Substitutions in a minibinder against a Streptomyces antibiotic biosynthesis monooxygenase

The target is an antibiotic biosynthesis monooxygenase from Streptomyces.

Target sequence: MRHTSPWSGTASPVASSPRDSRYSKGARVSEGFGLVVRFSLRDQEAAKAFDALCAVTLEGIKGAEPGTLTYMVHVPEGEPLQRVFYELYADRQAFAAHEAQPHTRHFLAQREQYLAGVEVTFLDAITGKRAERTGSVD

Starting binder sequence: DDEAVRAIRRKLERLLARYGAPPDAPHRYNVYLGDLPIRITATPERLAIALLRQFGVPPDRIRFELDR

This is the structural model for those sequences.
């Protein structure tokens, strides 16, 4: 088997780049539209059913929503009957597209039976870092 | 849909005026859908849209409080 040295590799990173001024006239490029949602679940049975509903919904999101940039469901530490969603969309139109999906409409119709409370905060993204997934050959 | 959004917005504007709160700013609301408590921080327009699209709530079934 041939060995190739991976030590080569980085071209010099030095570049002088002129600024792109197309939007310097006060126009803004949106970094995204997001929301945080906290759900309180009624009991352990409701939480299990809610999680199953979320899993099915997330499969639809993965398959049909290129404008949904992040969709994460969390259990806050020490709070087994709470769920915190963080959602990020490319823009408000991408959020509206998500709302219109059959899997989203199903989620919205079915979730109420499991809930004891909801808290919603809408977000305009300012800046951030998201990991870029790269395919790896194993 | 536009008329339902406007109806909710009118209720919100009256509430905000009663508290002397700026009508175009985001505020924290307590909303009650039957027994389900919903807390939302939003502008009046975003709140009205969310209540219709996310919760499917007709204008005559919504109670609002400003969360102070």
């Amino acid at each position: 088997m041939r060995h190739t040295s991976p030590w080569s590799g980085t071209a010099s990173p030095v570049a002088s780049s002129p600024r792109d001024s197309r939007y310097s006239k006060g126009a803004r490029v949106s970094e995204g539209f997001g929301l945080v949602v906290r759900f309180s679940l009624r009991d352990q049975e409701a939480a299990k059913a809610f999680d199953a509903l979320c899993a099915v919904t997330l499969e639809g999101i993965k398959g049909a929503e290129p404008g949904t940039l992040t969709y994460m469901v969390h259990v806050p530490e020490g709070e087994p009957l709470q769920r915190v969603f963080y959602e990020l969309y490319a823009d408000r139109q991408a959020f509206a597209a998500h709302e219109a999906q059959p899997h989203t409409r199903h989620f919205l119709a079915q979730r109420e039976q499991y809930l004891a409370g909801v808290e919603v905060t809408f977000l305009d993204a300012i800046t951030g870092k998201r990991a870029e997934r790269t395919g790896s050959v194993d | 849909d536009d008329e339902a959004v406007r109806a909710i917005r009118r209720k919100l504007e009256r509430l905000l005026a009663r508290y002397g709160a700026p009508p175009d700013a985001p505020h924290r609301y307590n909303v009650y859908l039957g027994d389900l408590p919903i807390r939302i921080t939003a502008t009046p327009e975003r709140l009205a849209i969310a209540l219709l699209r996310q919760f499917g709530v007709p204008p005559d079934r919504i109670r609002f409080e400003l969360d102070r």

All structures and binding effects described here are inferred by computation, not observed in experiments.

The first variant carries aspartate in place of the binder's Ile40 and lysine in place of Arg53. Think of the pair as a large downgrade to predicted binding. In the starting design, Ile40, on the second strand, rests against the target's Val120, and Arg53, on the second helix, forms a salt bridge with the target's Glu99. The variant has no reliable modelled pose, so its contacts are unknown. A charge beside a nonpolar valine is plausibly costly, but the two effects cannot be separated.

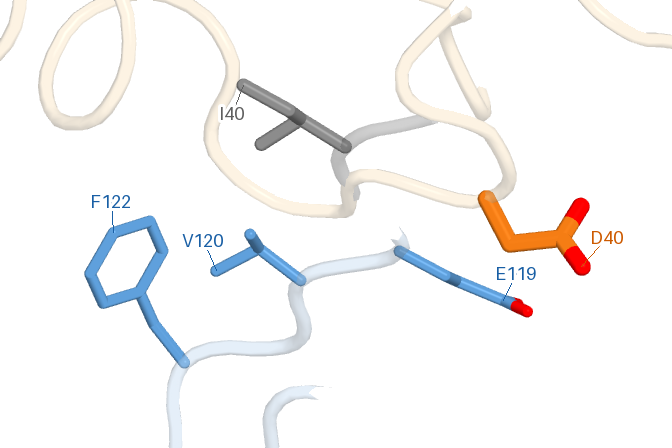
Aspartate in place of Ile40, with the variant overlaid on the earlier pose near target Glu119, Val120 and Phe122 (old side chain gray, new orange, target blue). These views use one predicted model apiece and draw its polar contacts as dashes; the text goes by what most predictions agree on, which may be fewer bonds.

Leucine in place of Ile49 with threonine in place of Ala50, when compared with the starting design, produces tighter predicted binding. Both sit in the binder's second helix. Position 49 has no persistent target contact with either residue, while Thr50 meets the target's Phe122 as alanine did. The larger threonine may fit the ring more snugly, although neither substitution is tested alone. This variant becomes the working design.

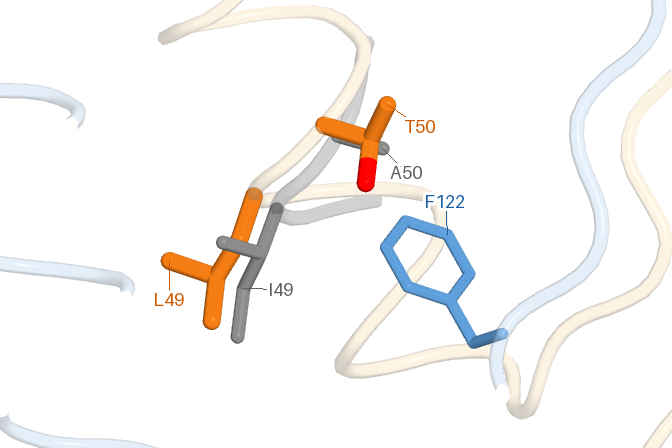
Threonine in place of Ala50 and leucine in place of Ile49, with target Phe122.

If the binder takes phenylalanine in place of both Leu33 and Ile40, its complex with the target is expected to form far less readily. On the first strand, Phe33 only grazes the target's Glu112, as leucine did, and Phe40 still meets target Val120. Elsewhere, binder Thr41 and Gln54 gain contacts, but binder Arg28 loses its salt bridge to target Glu119, Leu36 leaves target Ala116, and Gln54 loses a backbone hydrogen bond with target Arg111. The added bulk may disturb the surrounding fit.

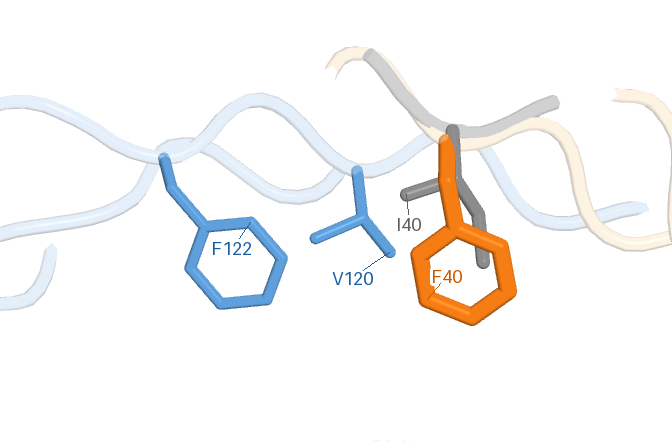
Phenylalanine in place of Ile40, with target Val120 and Phe122.

Predicted binding with lysine in place of Leu33 improves. Where leucine hardly reached the target's Glu112, lysine lies against it and forms a salt bridge. A long, positively charged side chain appears to suit this acidic neighbour better than a hydrocarbon does. Lys33 joins the working design.

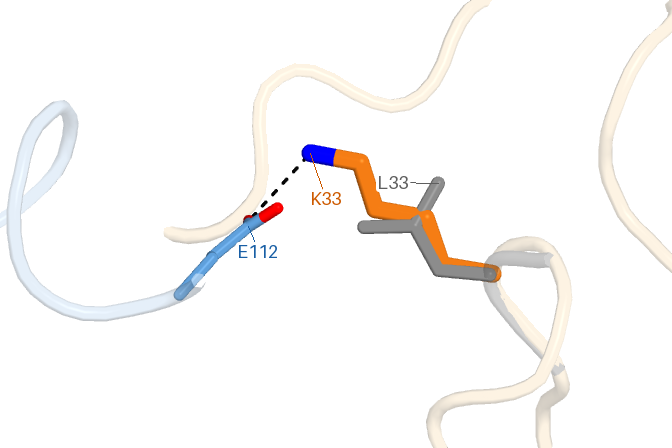
Lysine in place of Leu33, with target Glu112.

Think of valine in place of Ile40 as a neutral substitution for predicted binding. Valine is one carbon smaller but retains the branched, nonpolar shape that suits a strand, and it keeps the contact with target Val120. Binder Gln54 loses touch with target Leu108 at no evident cost. The working design retains isoleucine.

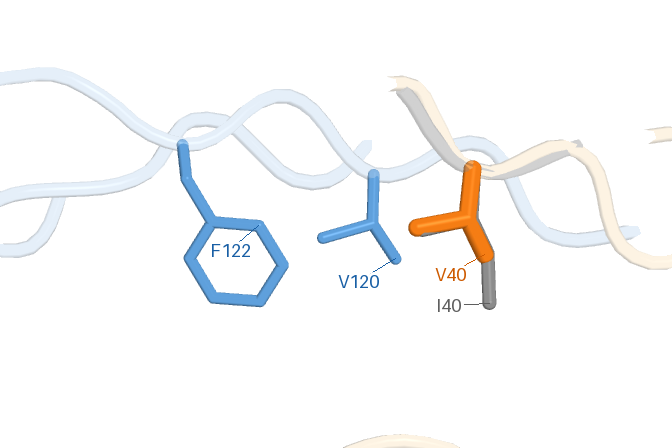
Valine in place of Ile40, with target Val120 and Phe122.

Leucine in place of Arg46 with threonine in place of Gln54, when compared with the working design, produces looser predicted binding. In the binder's second helix, Arg46 touches the target's Phe33 and Phe122, whereas leucine reaches only Phe122. Thr54 keeps the hydrogen bond to target Glu99 but loses glutamine's contacts with target Leu108 and Arg111. Binder Arg53 also parts from Glu99, while Phe55 gains target Val120. Both replacements may simply be too short, and neither is kept.

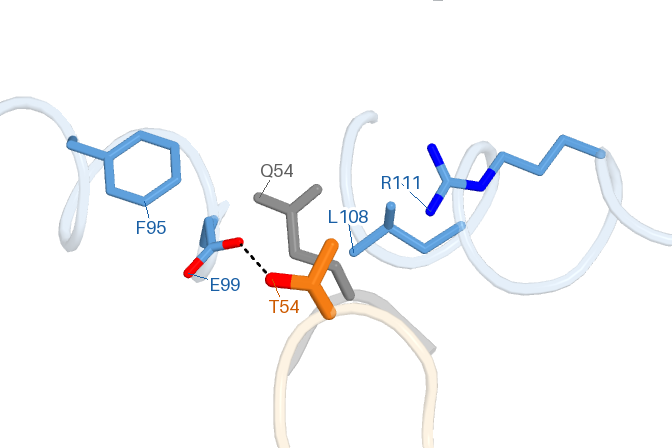
Threonine in place of Gln54, with target Phe95, Glu99, Leu108 and Arg111.

If the binder takes methionine in place of Leu36 and histidine in place of Phe55, the complex is predicted to form much less readily. Leu36, on the second strand, nestles against the target's Glu112 and the stretch from Leu115 to Val118; methionine retains only Leu115. His55, in the second helix, gives up phenylalanine's contact with target Val118 and merely brushes target Leu108 and Glu112. Gln54 also loses its bond with target Arg111. Together, the substitutions seem to dismantle the nonpolar cover over Val118.

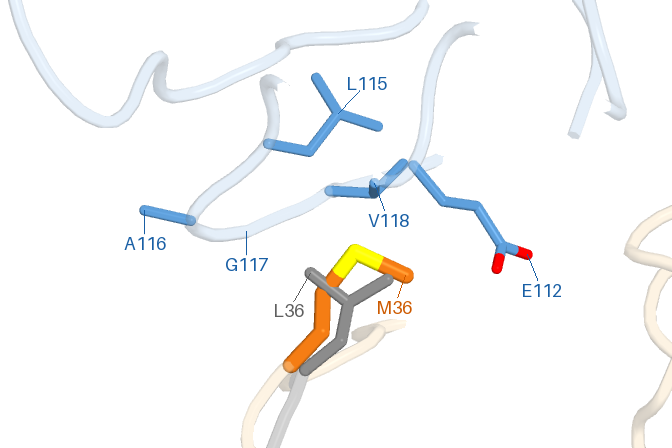
Methionine in place of Leu36, with target Glu112, Leu115, Ala116, Gly117 and Val118.

Predicted binding with isoleucine in place of Arg46 worsens. Isoleucine keeps target Phe122 but loses target Phe33, and binder Gln54 slips from target Leu108. Arginine sits near the like charge of target Arg92, yet removing that charge brings no net benefit, which suggests that its reach across both aromatic rings matters more. Arg46 stays.

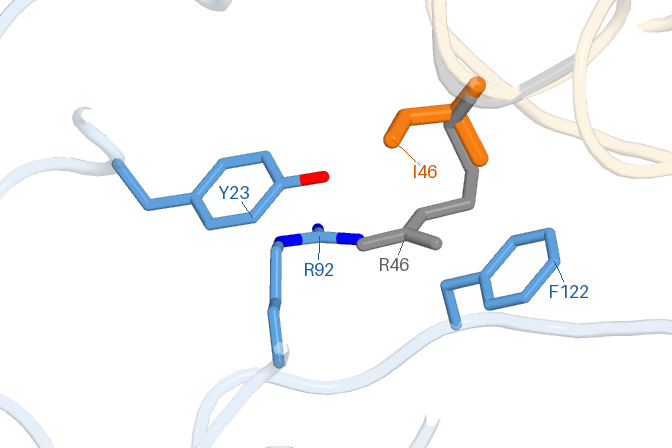
Isoleucine in place of Arg46, with the old binder overlaid on the new pose near target Tyr23, Arg92 and Phe122.

Think of serine in place of Leu36 with lysine in place of Arg53 as a major downgrade to predicted binding. Small, polar serine only skims target Leu115 and Ala116, leaving most of leucine's footprint uncovered. Lys53 touches target Glu99 without arginine's salt bridge, and binder Lys33 no longer lies closely against target Glu112. Both nonpolar and charged interactions are lost, so either substitution could account for the decline.

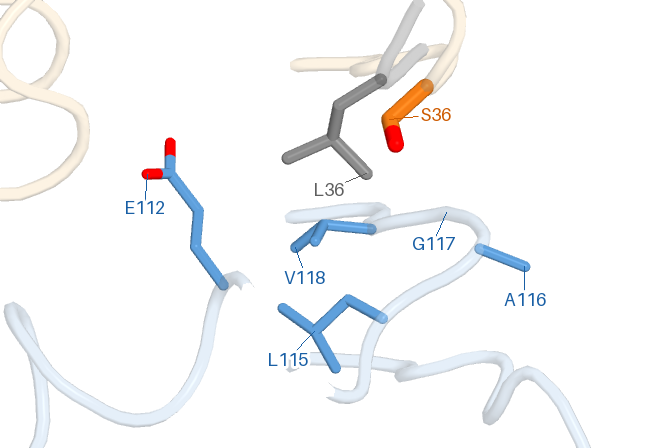
Serine in place of Leu36, with target Glu112, Leu115, Ala116, Gly117 and Val118.

Histidine in place of Lys33 with tryptophan in place of Pro37, when compared with the working design, produces looser predicted binding. Histidine, shorter and mostly uncharged, loses the salt bridge to target Glu112. On the second strand, Trp37 keeps proline's contact with target Gly117 and backbone bond with Val118, and adds hydrogen bonds to target Ala116 and closer contact along that strand. Binder Ile40 gains target Phe122, but Thr41 loses its backbone bond with target Val120, and Leu36 and Gln54 each shed contact. The gains apparently do not offset the losses.

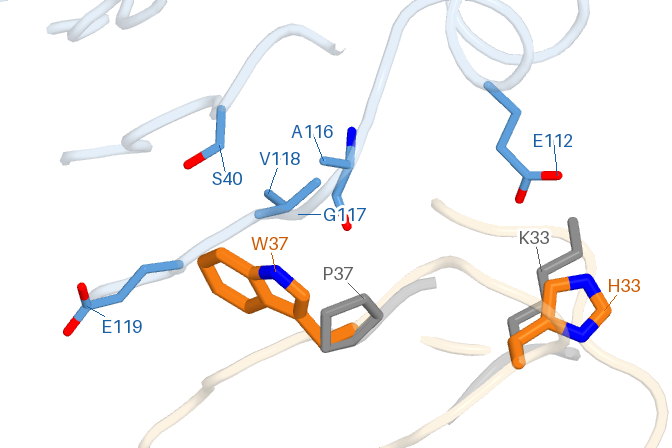
Tryptophan in place of Pro37 and histidine in place of Lys33, with target residues including Glu112, Ala116, Gly117 and Val118.

If the binder takes glutamate in place of Arg46 and alanine in place of Phe55, the complex is expected to form far less readily. Glu46 forms a salt bridge with target Arg92 but abandons target Phe33 and Phe122, while Ala55 loses target Val118. The pose shifts: binder Ile38 meets Val118, and Leu36, Arg53 and Gln54 each lose contact with a neighbour on the target. The new charge pair seems a poor exchange for so much lost packing.

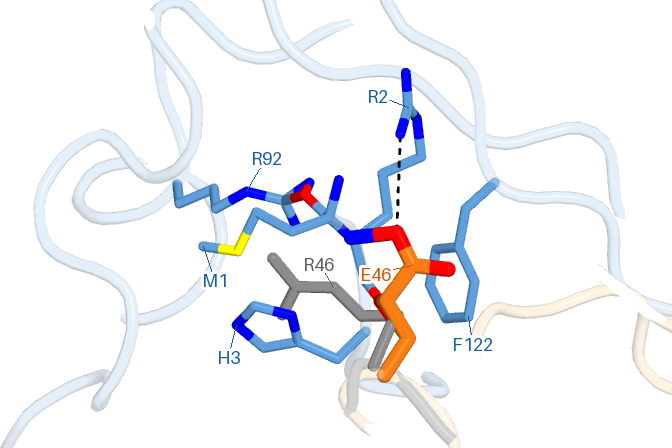
Glutamate in place of Arg46, with the old binder overlaid on the new pose near target residues including Arg92 and Phe122.

Predicted binding with valine in place of both Ile40 and Phe64 improves. Val40 again meets target Val120, and Gln54 again leaves target Leu108. Position 64, on the binder's third strand, has no lasting target contact before or after. Since Val40 alone is neutral, the gain presumably involves Val64, by itself or in combination, though the contacts do not explain it. Both valines enter the working design.

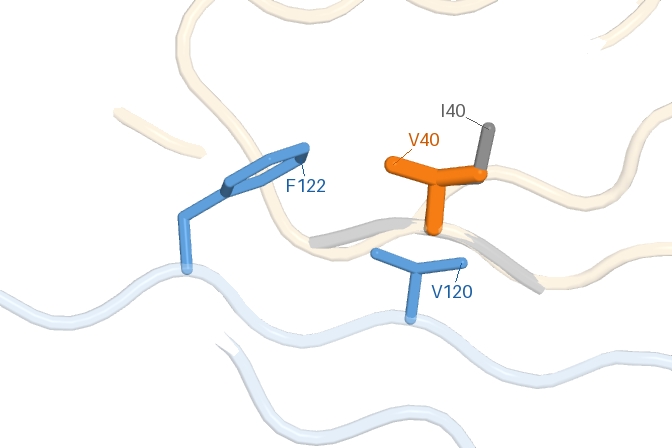
Valine in place of Ile40, with target Val120 and Phe122.

Think of alanine in place of Pro26 with phenylalanine in place of Tyr29 as neutral for predicted binding. These positions, in a loop and the first strand, do not engage the target in either form, which may be why losing a rigid ring and a hydroxyl matters little. The working design is unchanged.

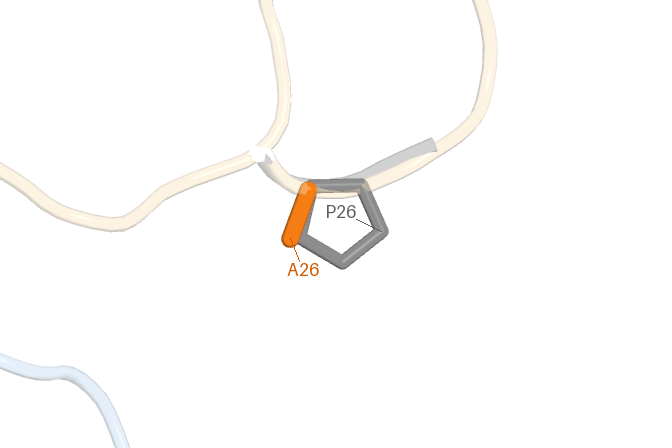
Alanine in place of Pro26, with no target residue near enough to draw.

Arginine in place of Pro58, when compared with the working design, produces roughly equivalent predicted binding. Neither residue makes a stable target contact from this loop, so the added charge has no evident partner. Proline is retained.

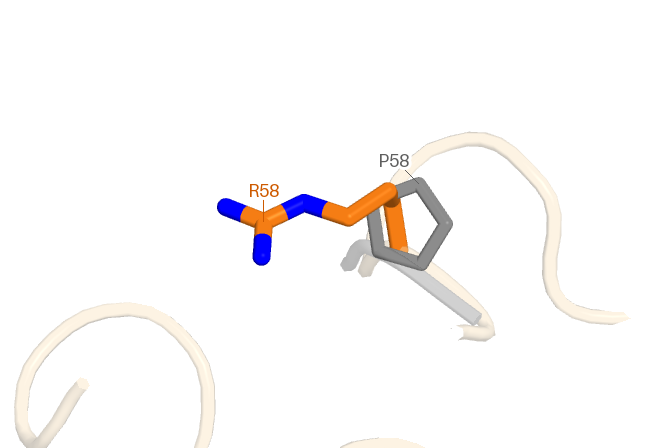
Arginine in place of Pro58, with no target residue in range.

If the binder takes serine in place of Asn30 and isoleucine in place of Val57, the complex is predicted to form about as readily. These conservative changes, in the first strand and a loop, make no sustained target contact, like the residues they replace. Binder Leu36 loses touch with target Glu112 without apparent penalty. Neither is adopted.

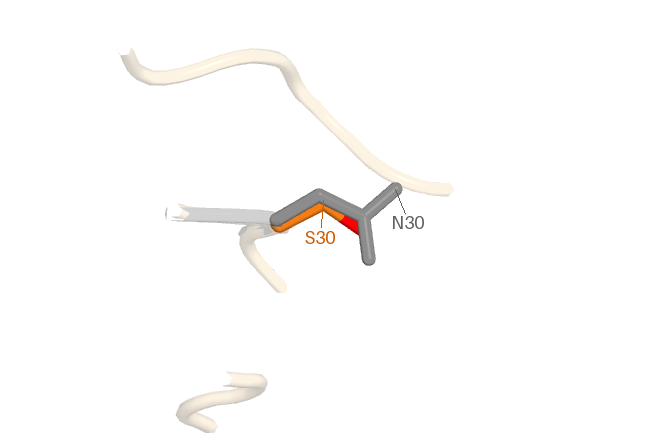
Serine in place of Asn30, with no target residue close enough to show.

Predicted binding with alanine in place of Asp2 and leucine in place of Ala4 holds. Both positions lie in the first helix and stay clear of the target. A salt bridge between binder Arg28 and target Glu119 reappears but yields no clear advantage, and the working design stands.

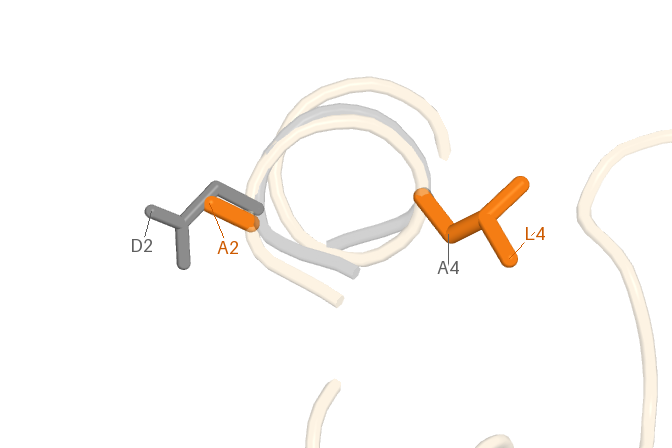
Alanine in place of Asp2 and leucine in place of Ala4, with no target residue nearby to draw.

The best design overall carries Lys33, Val40, Leu49, Thr50 and Val64. Its interface is modelled with confidence, and its predicted binding is far better than that of the starting design.

Final binder sequence: DDEAVRAIRRKLERLLARYGAPPDAPHRYNVYKGDLPIRVTATPERLALTLLRQFGVPPDRIRVELDR

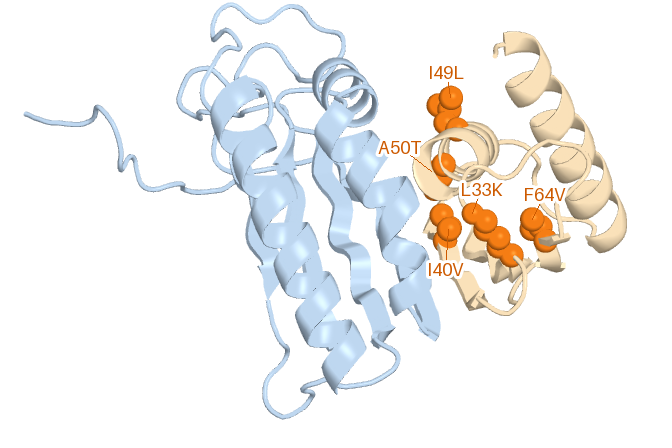
The final complex, with the target pale blue, the binder pale orange and side chains that differ from the start as orange spheres.

The predictions favor a binder strand that pairs with the target's Val118 and Val120 through the backbones of Pro37, Arg39 and Thr41. Around it, they favor nonpolar side chains of matching size: leucine at 36 against target Leu115 to Val118, valine or isoleucine at 40 against Val120, and phenylalanine at 55 against Val118. The target's Phe122 is covered by binder Ala42, Thr50 and Arg46, which also reaches target Phe33. Long polar side chains complete the interface, with Lys33 pairing with target Glu112, and Arg53 and Gln54 engaging target Glu99. The predictions argue against shortening Arg46, even to relieve its like charge with target Arg92. On evidence from paired substitutions only, they also discourage charge or aromatic bulk at 40, loss of the positive charge at 33, and replacement of Leu36, Arg53, Gln54 or Phe55.